# Shaping a nanobody against a Streptomyces Wbl protein

Our target was the 4Fe-4S Wbl-type domain-containing protein from Streptomyces.

Target sequence: MHTAADLLPVPKLDGLTDQQARGATCVWDETPLTATTAIDLGERTATEGRRCFPRACRPCAMRKAMDALLAHNGSCEQCVDDHTQCPTGLGLVRAVREARW

Starting nanobody, numbered sequentially along its chain: QVQLVESGGGSVQPGESLRLSCQASGRDSSLDIVAWYRQAPGKQRELVARILLGDIIDYGDSAWGRFTISRDNTRNTVYLQMTSLNVEDTAVYYCNGAAFGPENPDTLYFYWGRGTQVTVSS

In silico complex, binder last:
Amino acid sequence: MHTAADLLPVPKLDGLTDQQARGATCVWDETPLTATTAIDLGERTATEGRRCFPRACRPCAMRKAMDALLAHNGSCEQCVDDHTQCPTGLGLVRAVREARW
Amino acid sequence: QVQLVESGGGSVQPGESLRLSCQASGRDSSLDIVAWYRQAPGKQRELVARILLGDIIDYGDSAWGRFTISRDNTRNTVYLQMTSLNVEDTAVYYCNGAAFGPENPDTLYFYWGRGTQVTVSS
Repeated sequence: MHTAADLLPVPKLDGLTDQQARGATCVWDETPLTATTAIDLGERTATEGRRCFPRACRPCAMRKAMDALLAHNGSCEQCVDDHTQCPTGLGLVRAVREARW
Repeated sequence: QVQLVESGGGSVQPGESLRLSCQASGRDSSLDIVAWYRQAPGKQRELVARILLGDIIDYGDSAWGRFTISRDNTRNTVYLQMTSLNVEDTAVYYCNGAAFGPENPDTLYFYWGRGTQVTVSS
């Protein structure tokens, strides 16, 4: 099962600032984050071995989840009729729900 | 099972204002996500404004600074206040909504209105 965070389009890791890579600011708009305001996008390792902890503010996570869902619906006829039959579609619906906080 | 009906469209001159309304009705007609889209002749439908969960408001590039989306949950109504209209705003404006299933929160249902015409001409 995909976690909601796995389906969001996280920016290329080697383009992140040090603050974004540490999870201190949002990977999309650089908004400073706290433990209660951040959406964890999961630890990742860049090509050069740098460990990154990308996080996002809730508004950006919600926007990206919604955009990804709408784009997926446009290319997946199964998801138009029934999200539960497509793991990606189901995961994106859950991402939109979870980003509500 | 939600019906969306737009109103408030019409013909105006450049620089004038219009307020569009979208009434949601039907069984379980509360919406979790609401939006306005528009489609001009020969163009693809584009986002004008949306209210996402958590009251997150997002505007399309063409609407920024001139249009305001709002909603009144007690009336199940969504509004689009448009100001400083110009001829490029001429389009059919569509109300859009989405709601999670009341018994199946993994399903997100989408609803569309039939649209209301806005025409800006001198």

Every structure here was modelled, and every binding outcome is a prediction rather than a measurement.

## 1. Leu52Lys/Leu53Ala/Phe100Arg/Asp106Ser

In the binder, Leu52 lay against target Met62, Arg63 and Met66, Leu53 against Arg97, and Phe100 across Val93, Val96 and Arg97. Binder Asp106 formed salt bridges with target Arg94 and Arg97.

The thing to know about these mutations is that they greatly weakened predicted binding. No reliable pose emerged; adding positive charge beside target arginines probably hurt.

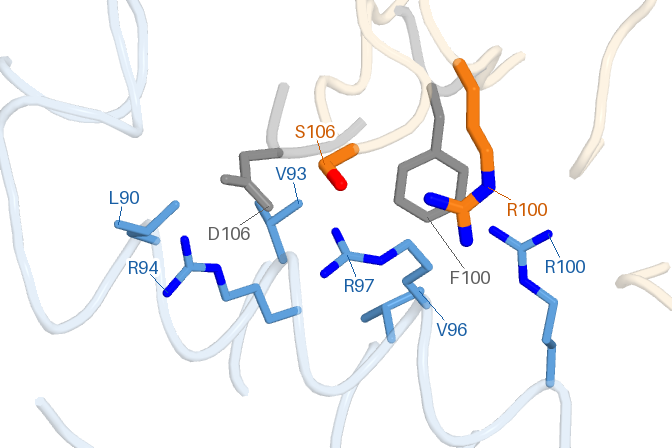
Asp106Ser/Phe100Arg laid onto the earlier pose, with old side chains gray, new ones orange, and target residues, including Arg94 and Arg97, blue. Each close-up shows one of several predicted models, with close polar atoms joined by dashes; the text follows the consensus of the predictions, so the two can differ.

## 2. Arg50Ala/Gly54Ser/Asp106Thr

Binder Arg50 paired with target Asp67, and binder Asp106 with its two arginines, while Gly54 had no lasting partner.

This trio versus the incumbent, still our starting design: far weaker in prediction. The binder's placement was uncertain, plausibly because neutral residues could not sustain the salt bridges.

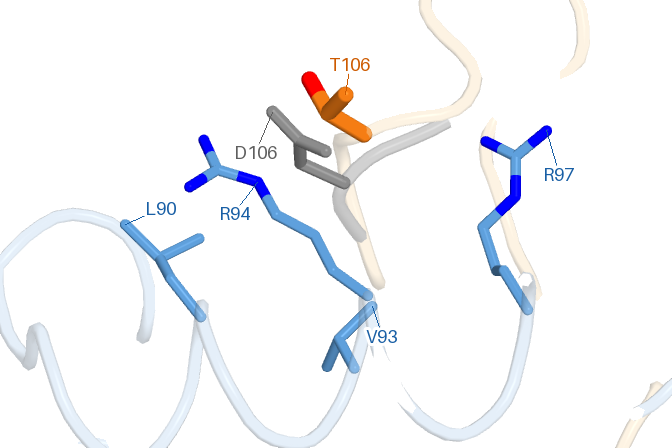
Asp106Thr with target Leu90, Arg94 and Arg97.

## 3. Ile57Lys/Pro105Arg/Asp106Glu/Thr107Arg

Beside the binder's Asp106, Pro105 made a backbone hydrogen bond to target Arg97. Ile57 and Thr107 only grazed the target.

Relative to the incumbent, modelled binding deteriorated sharply. Glu106 bridged to target Arg94 alone, and Arg105 approached target Arg100, suggesting repulsion. Arg107 gained a salt bridge with target Asp82, apparently too little compensation.

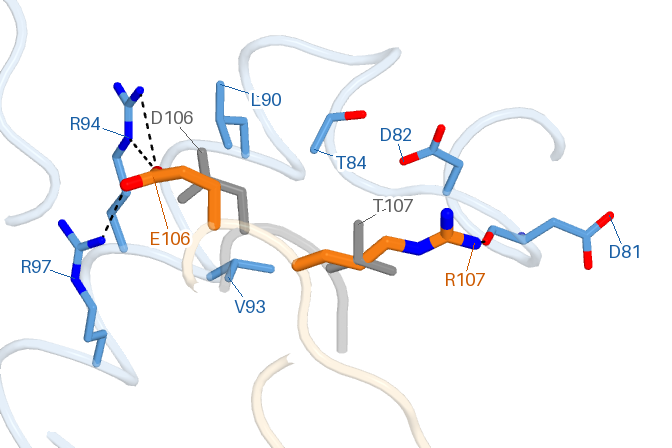
Asp106Glu/Thr107Arg with target Asp82, Arg94 and Arg97.

## 4. Ile33Val/Gly54Asn/Asp106Ser

Binder Ile33, resting on target Met66, changed along with the unengaged Gly54 and the bridging Asp106.

Computed against the incumbent, the outcome was negative for binding. Asn54 reached target Arg100 and Trp101, but the shorter Val33 scarcely met its methionine and Ser106 made no salt bridges. Those losses likely dominated.

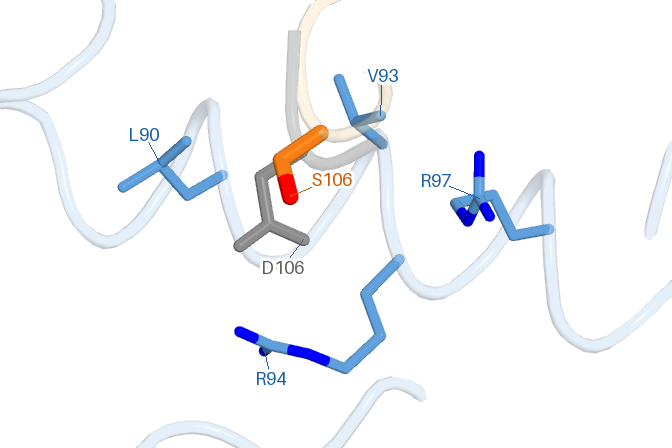
Asp106Ser with target Leu90, Val93, Arg94 and Arg97.

## 5. Leu53Trp/Ile56Trp/Phe100Ile

Binder Leu53 and Phe100 shared target Arg97, while binder Ile56 covered target Pro59 and Met62.

The change seemed to hurt predicted binding badly. Without a dependable pose, we can only suspect crowding by two tryptophans, or loss of the phenylalanine's flat ring.

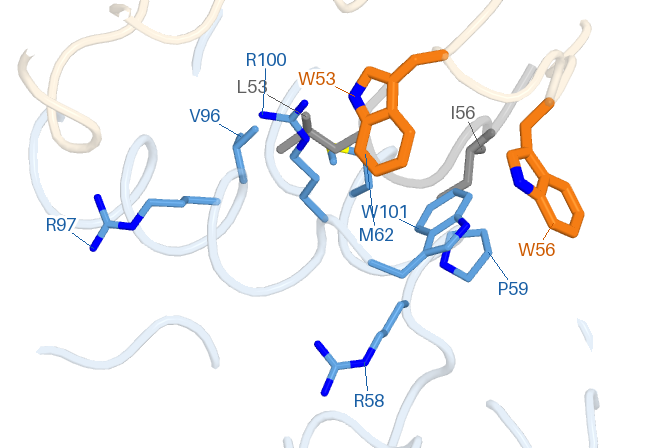
Leu53Trp/Ile56Trp with target Pro59, Met62 and Arg97.

## 6. Arg50Lys/Phe100Arg/Asp106Arg

Binder Arg50 held target Asp67, and binder Phe100 and Asp106 both met target Arg97.

Probably, by the prediction, this step left the binder holding far less tightly. No convincing complex formed, perhaps because two new arginines faced an already positive helix.

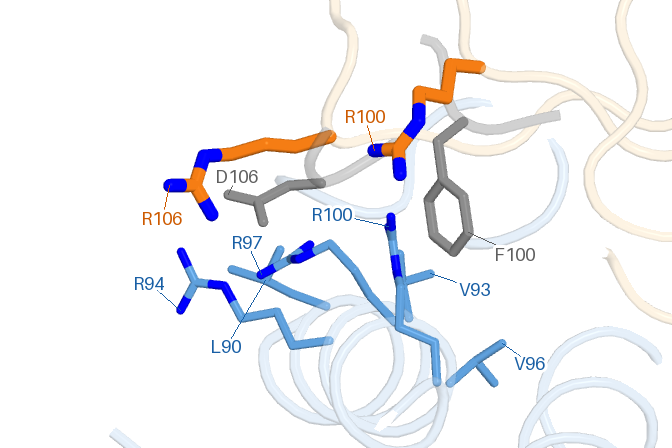
Phe100Arg/Asp106Arg laid onto the earlier pose, with target Arg94, Arg97 and Arg100.

## 7. Leu52Arg/Asp106Glu/Leu108Ile

Besides the bridging Asp106, this step altered binder Leu52, against target Arg63 and two methionines, and binder Leu108, against target Val93.

The thing to know here is that the predicted interaction weakened severely, leaving no trustworthy pose. Two mutations were conservative, so an arginine facing target Arg63 was a natural suspect, though unproven.

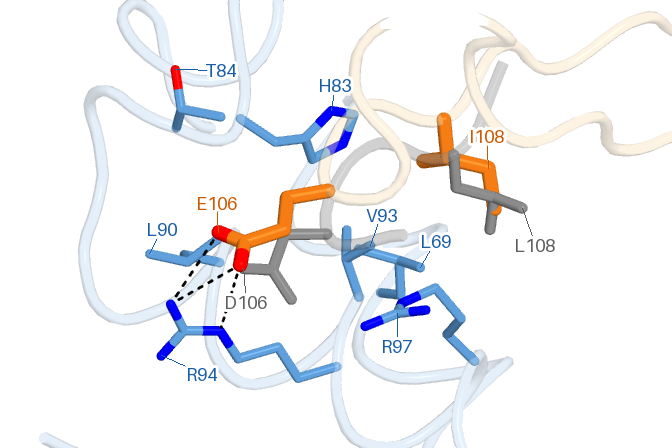
Asp106Glu/Leu108Ile with target Val93, Arg94 and Arg97.

## 8. Ile33Val/Leu53Phe/Asp106Asn/Thr107Val

Binder Ile33 touched target Met66, binder Leu53 and Asp106 engaged target Arg97, and Thr107 merely skimmed the target.

These four versus the incumbent: weaker, as modelled. Phe53 found target Met62, Val96 and Arg100, but Val33 lost contact and Asn106 made no salt bridges. Asparagine resembles aspartate in shape, hinting that the charge mattered.

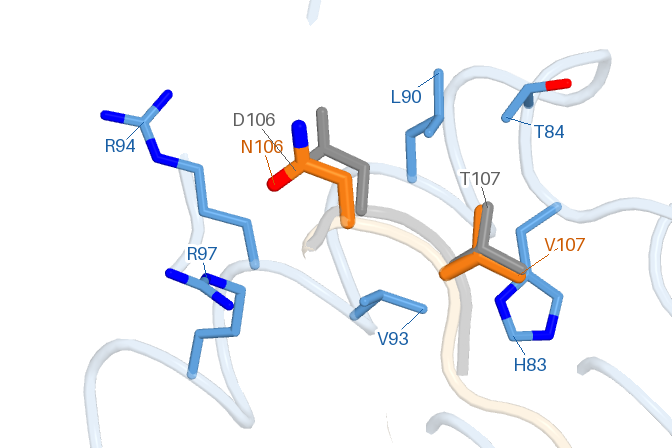
Asp106Asn/Thr107Val with target His83, Arg94 and Arg97.

## 9. Ser29Val/Val34Leu/Leu53Gly

Of these binder residues, only Leu53 had a steady partner, target Arg97.

Relative to the incumbent, predicted binding deteriorated. None of the new residues held the target. Glycine may have cost packing and loosened CDR2, although Leu34 could also have disturbed the nanobody internally.

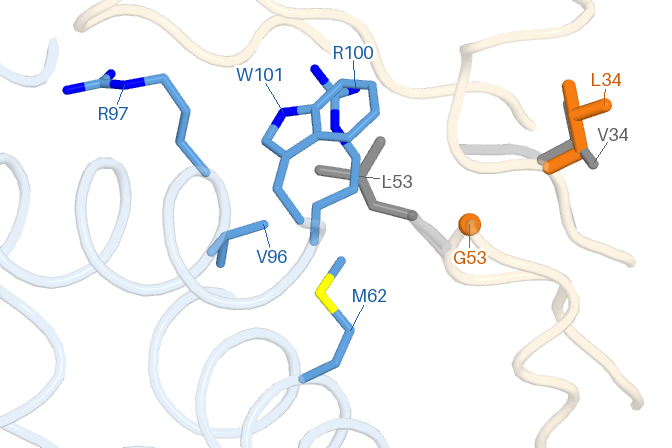
Val34Leu/Leu53Gly with target Met62, Val96 and Arg97.

## 10. Gly54Leu/Ile56Thr/Phe100Leu

In the binder, Gly54 was free, Ile56 lay on target Pro59 and Met62, and Phe100 on target Val93, Val96 and Arg97.

The computed outcome was strongly negative for binding, and the pose was unresolved. Shrinking two hydrophobic contacts together may have removed too much buried surface.

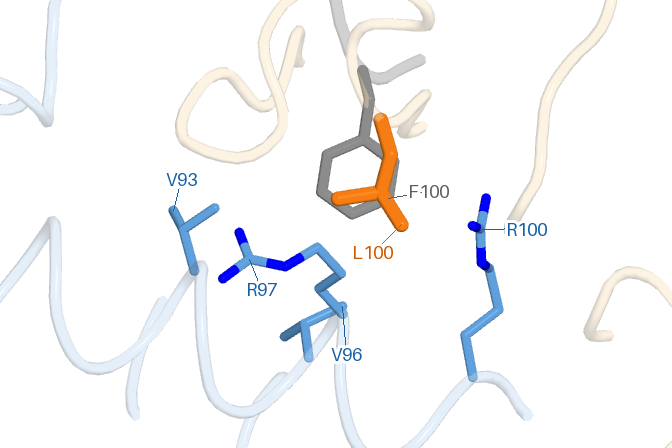
Phe100Leu with target Val93, Val96 and Arg97.

## 11. Leu53Gly/Asp58Glu/Asp106Tyr/Leu108Ile

Binder Asp58 bridged to target Arg63, as binder Asp106 did to its own arginines. The two leucines touched target Arg97 and Val93.

This change seemed to hurt considerably in the prediction. No clear arrangement emerged, possibly because both acidic anchors were disturbed, one lengthened and one neutralized.

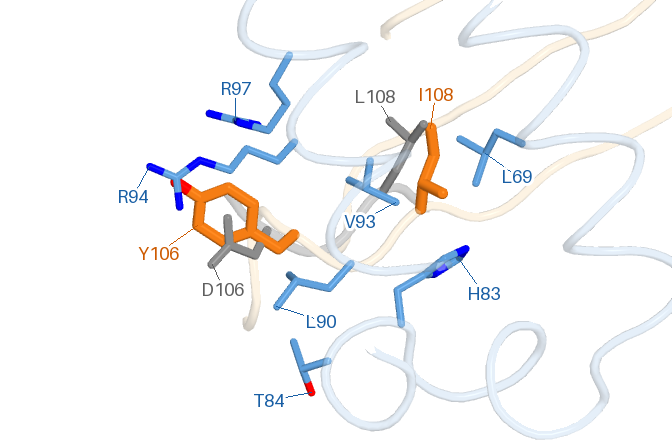
Asp106Tyr/Leu108Ile with target Val93, Arg94 and Arg97.

## 12. Leu53Pro/Ile57Asn/Thr107Ile

Binder Leu53 leaned on target Arg97. Ile57 just brushed target Arg63, and Thr107 brushed target His83, Thr84 and Val93.

Probably, as modelled, these mutations left the binder gripping more tightly, and this became the incumbent. Pro53 settled against target Met62 and Val96, Asn57 made a backbone hydrogen bond to target Arg63, and Ile107 stayed peripheral. Proline may have stiffened CDR2 while covering hydrophobic surface, but its contribution was not isolated.

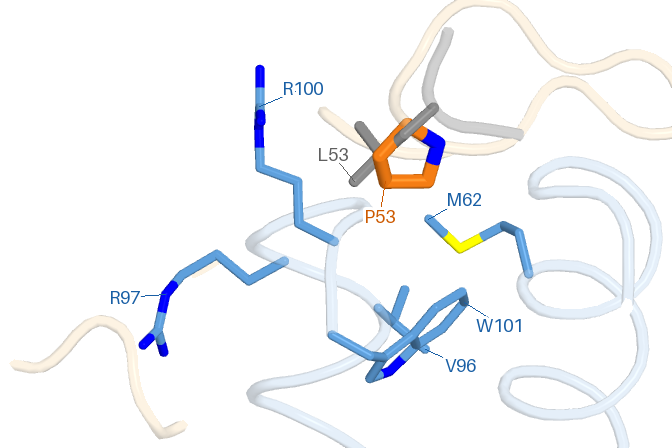
Leu53Pro with target Met62, Val96 and Arg97.

## 13. Asn57Asp/Pro105Leu/Asp106Leu/Leu108Ser

In our new incumbent, Asn57 bonded to target Arg63, Pro105 and Asp106 engaged target Arg97, and Leu108 made only glancing contact.

The thing to know about this set is that it greatly weakened the modelled interaction. The binder shifted, bringing both new leucines onto target His83. Their packing apparently could not replace the lost salt bridges.

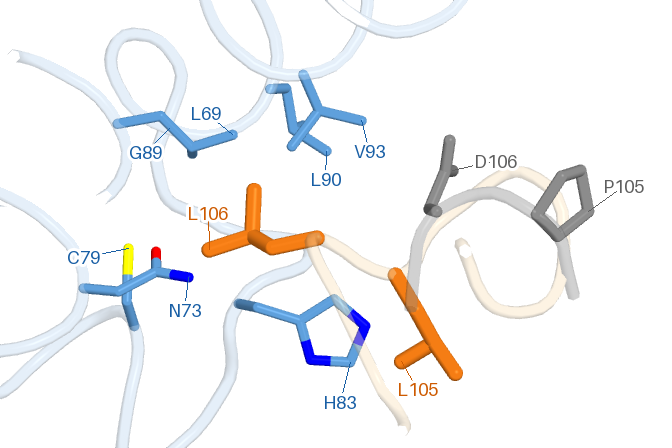
Pro105Leu/Asp106Leu, the old binder laid onto the new pose, with target Asn73, His83 and Val93.

## 14. Pro53Asn/Asp106Gly/Ile107Val

Binder Pro53 sat on target Met62 and Val96, binder Asp106 held its two arginines, and Ile107 hardly reached the target.

This variant versus the incumbent: much weaker by prediction. In a shifted pose, Asn53 met target Arg100 and Val107 met target His83. Even binder Arg50 lost target Asp67, suggesting that local losses unsettled the wider interface.

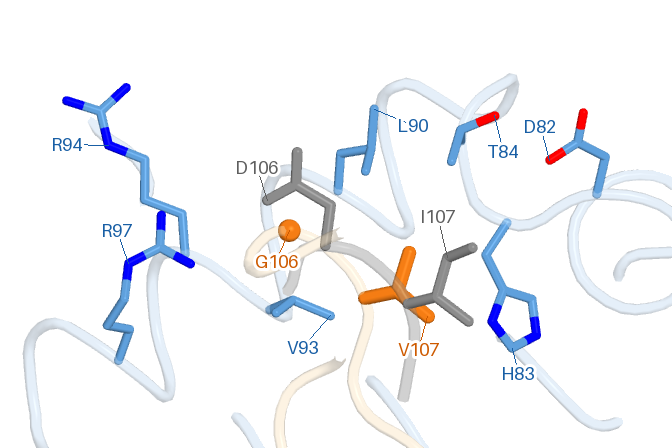
Asp106Gly/Ile107Val with target His83, Arg94 and Arg97.

## 15. Arg50Asn/Pro53Val/Pro105Phe/Asp106Val

Binder Arg50 and Asp106 supplied salt bridges, while the two prolines covered target Met62, Val96 and Arg97.

Relative to the incumbent, expected binding deteriorated steeply. The binder moved, with Asn50 on target Met66 and Leu70, and Val106 on target Val93. Trading charge pairs for packing was probably a poor exchange.

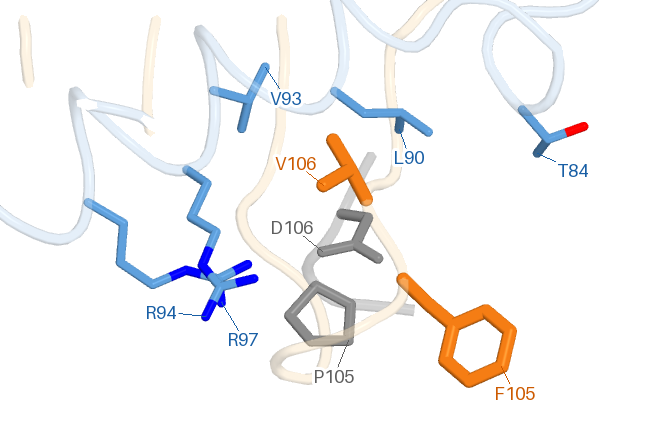
Pro105Phe/Asp106Val with target Val93, Arg94 and Arg97.

## 16. Asp58Arg/Phe100Ala/Phe110Tyr

Binder Asp58 paired with target Arg63. Phe100 covered target Val93, Val96 and Arg97, and Phe110 covered target Met66 and Leu70.

Computed against the incumbent, the result was heavily negative for binding, with no credible pose. Charge reversal opposite target Arg63 and removal of the ring at binder position 100 were both plausible causes.

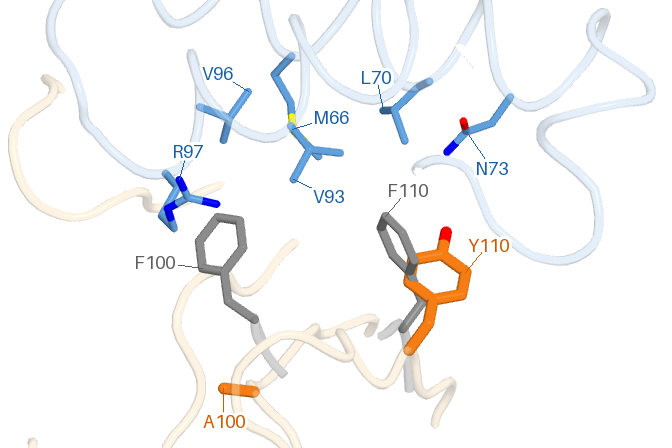
Phe100Ala/Phe110Tyr laid onto the earlier pose, with target Met66, Leu70 and Val96.

## 17. Ser29Val/Gly54Arg/Pro105Glu/Phe110Ile

Binder Ser29 and Gly54 lacked steady partners. Pro105 engaged target Arg97, and Phe110 lay on target Met66 and Leu70.

The change seemed to help predicted binding, and all four mutations were carried forward. The pose shifted: Arg54 lay against target Trp101 and hydrogen-bonded to its backbone, while Ile110 met target Leu69 and Leu70. Glu105 kept the backbone bond to target Arg97, and binder Val29 remained unengaged. The added grip on the target's terminus may have helped, as may an acid near its arginines, but the credit could not be divided.

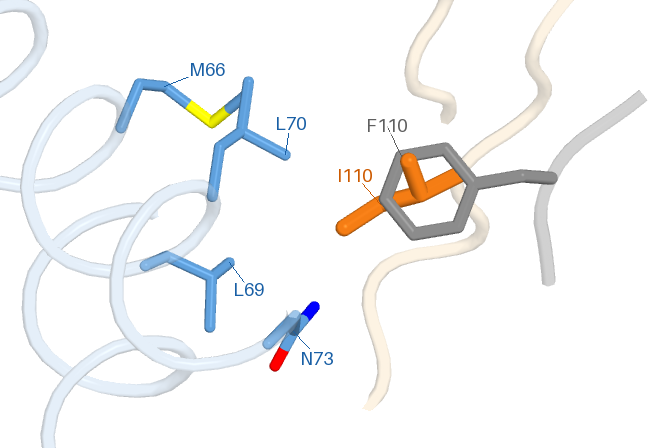
Phe110Ile with target Met66, Leu69 and Leu70.

## 18. Ile33Gly/Pro53Asn/Asp58Tyr/Ile107Thr

Binder Ile33 now touched target Met62 and Met66, and Pro53 touched target Met62 and Trp101. Asp58 bridged to target Arg63, and Ile107 made a backbone bond to target Arg97.

Probably, the prediction said, this step left the binder holding less tightly. The pose moved, Gly33 only grazed target Leu70, and the other three disengaged. Lost packing and the missing salt bridge likely both contributed.

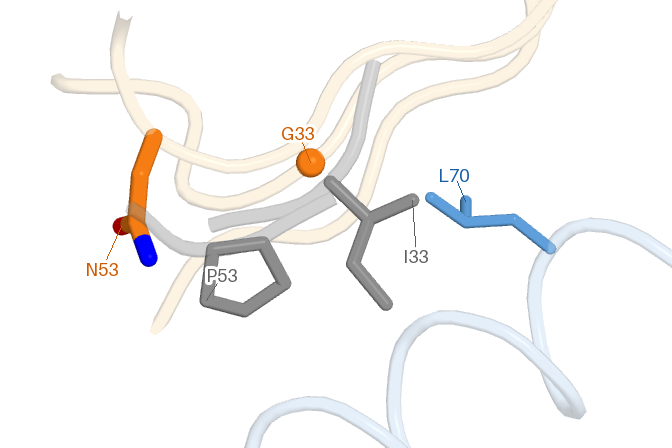
Ile33Gly/Pro53Asn, the old binder laid onto the new pose, with target Leu70.

## What this target wants from a binder

The best design came from step 17 and carried Ser29Val/Leu53Pro/Gly54Arg/Ile57Asn/Pro105Glu/Thr107Ile/Phe110Ile. Its predicted binding was far better than the start's, with a confidently modelled interface.

Final sequence: QVQLVESGGGSVQPGESLRLSCQASGRDVSLDIVAWYRQAPGKQRELVARILPRDINDYGDSAWGRFTISRDNTRNTVYLQMTSLNVEDTAVYYCNGAAFGPENEDILYIYWGRGTQVTVSS

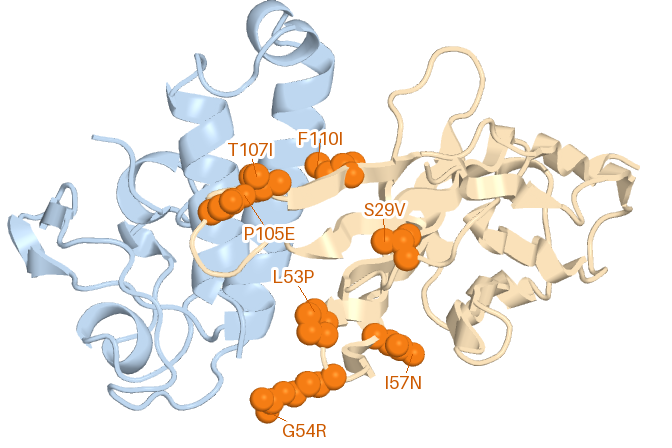
The final complex, target pale blue and binder pale orange, with side chains differing from the start as orange spheres.

So what should you take away? The predictions favored complementary charges: binder Arg50 against target Asp67, binder Asp58 against target Arg63, and binder Asp106 against target Arg94. Every variant replacing one fared worse, even with the charge conserved, though other mutations always came along.

They also favored hydrophobic cover. Binder Ile33, Leu52 and Pro53 gathered around target Met62, the binder's aromatic Phe100 lay on target Val96 and Arg97, and binder Leu108 and Ile110 met target Val93 and Leu70 respectively. The CDR3 backbone hydrogen-bonded to target Arg97, while binder Arg54 and Ile56 held target Trp101.

The predictions argued against placing positive charge directly opposite the target's arginines, shrinking binder Ile33, or replacing binder Phe100. Both predicted gains kept the charged anchors and that ring, and reshaped the contacts around them.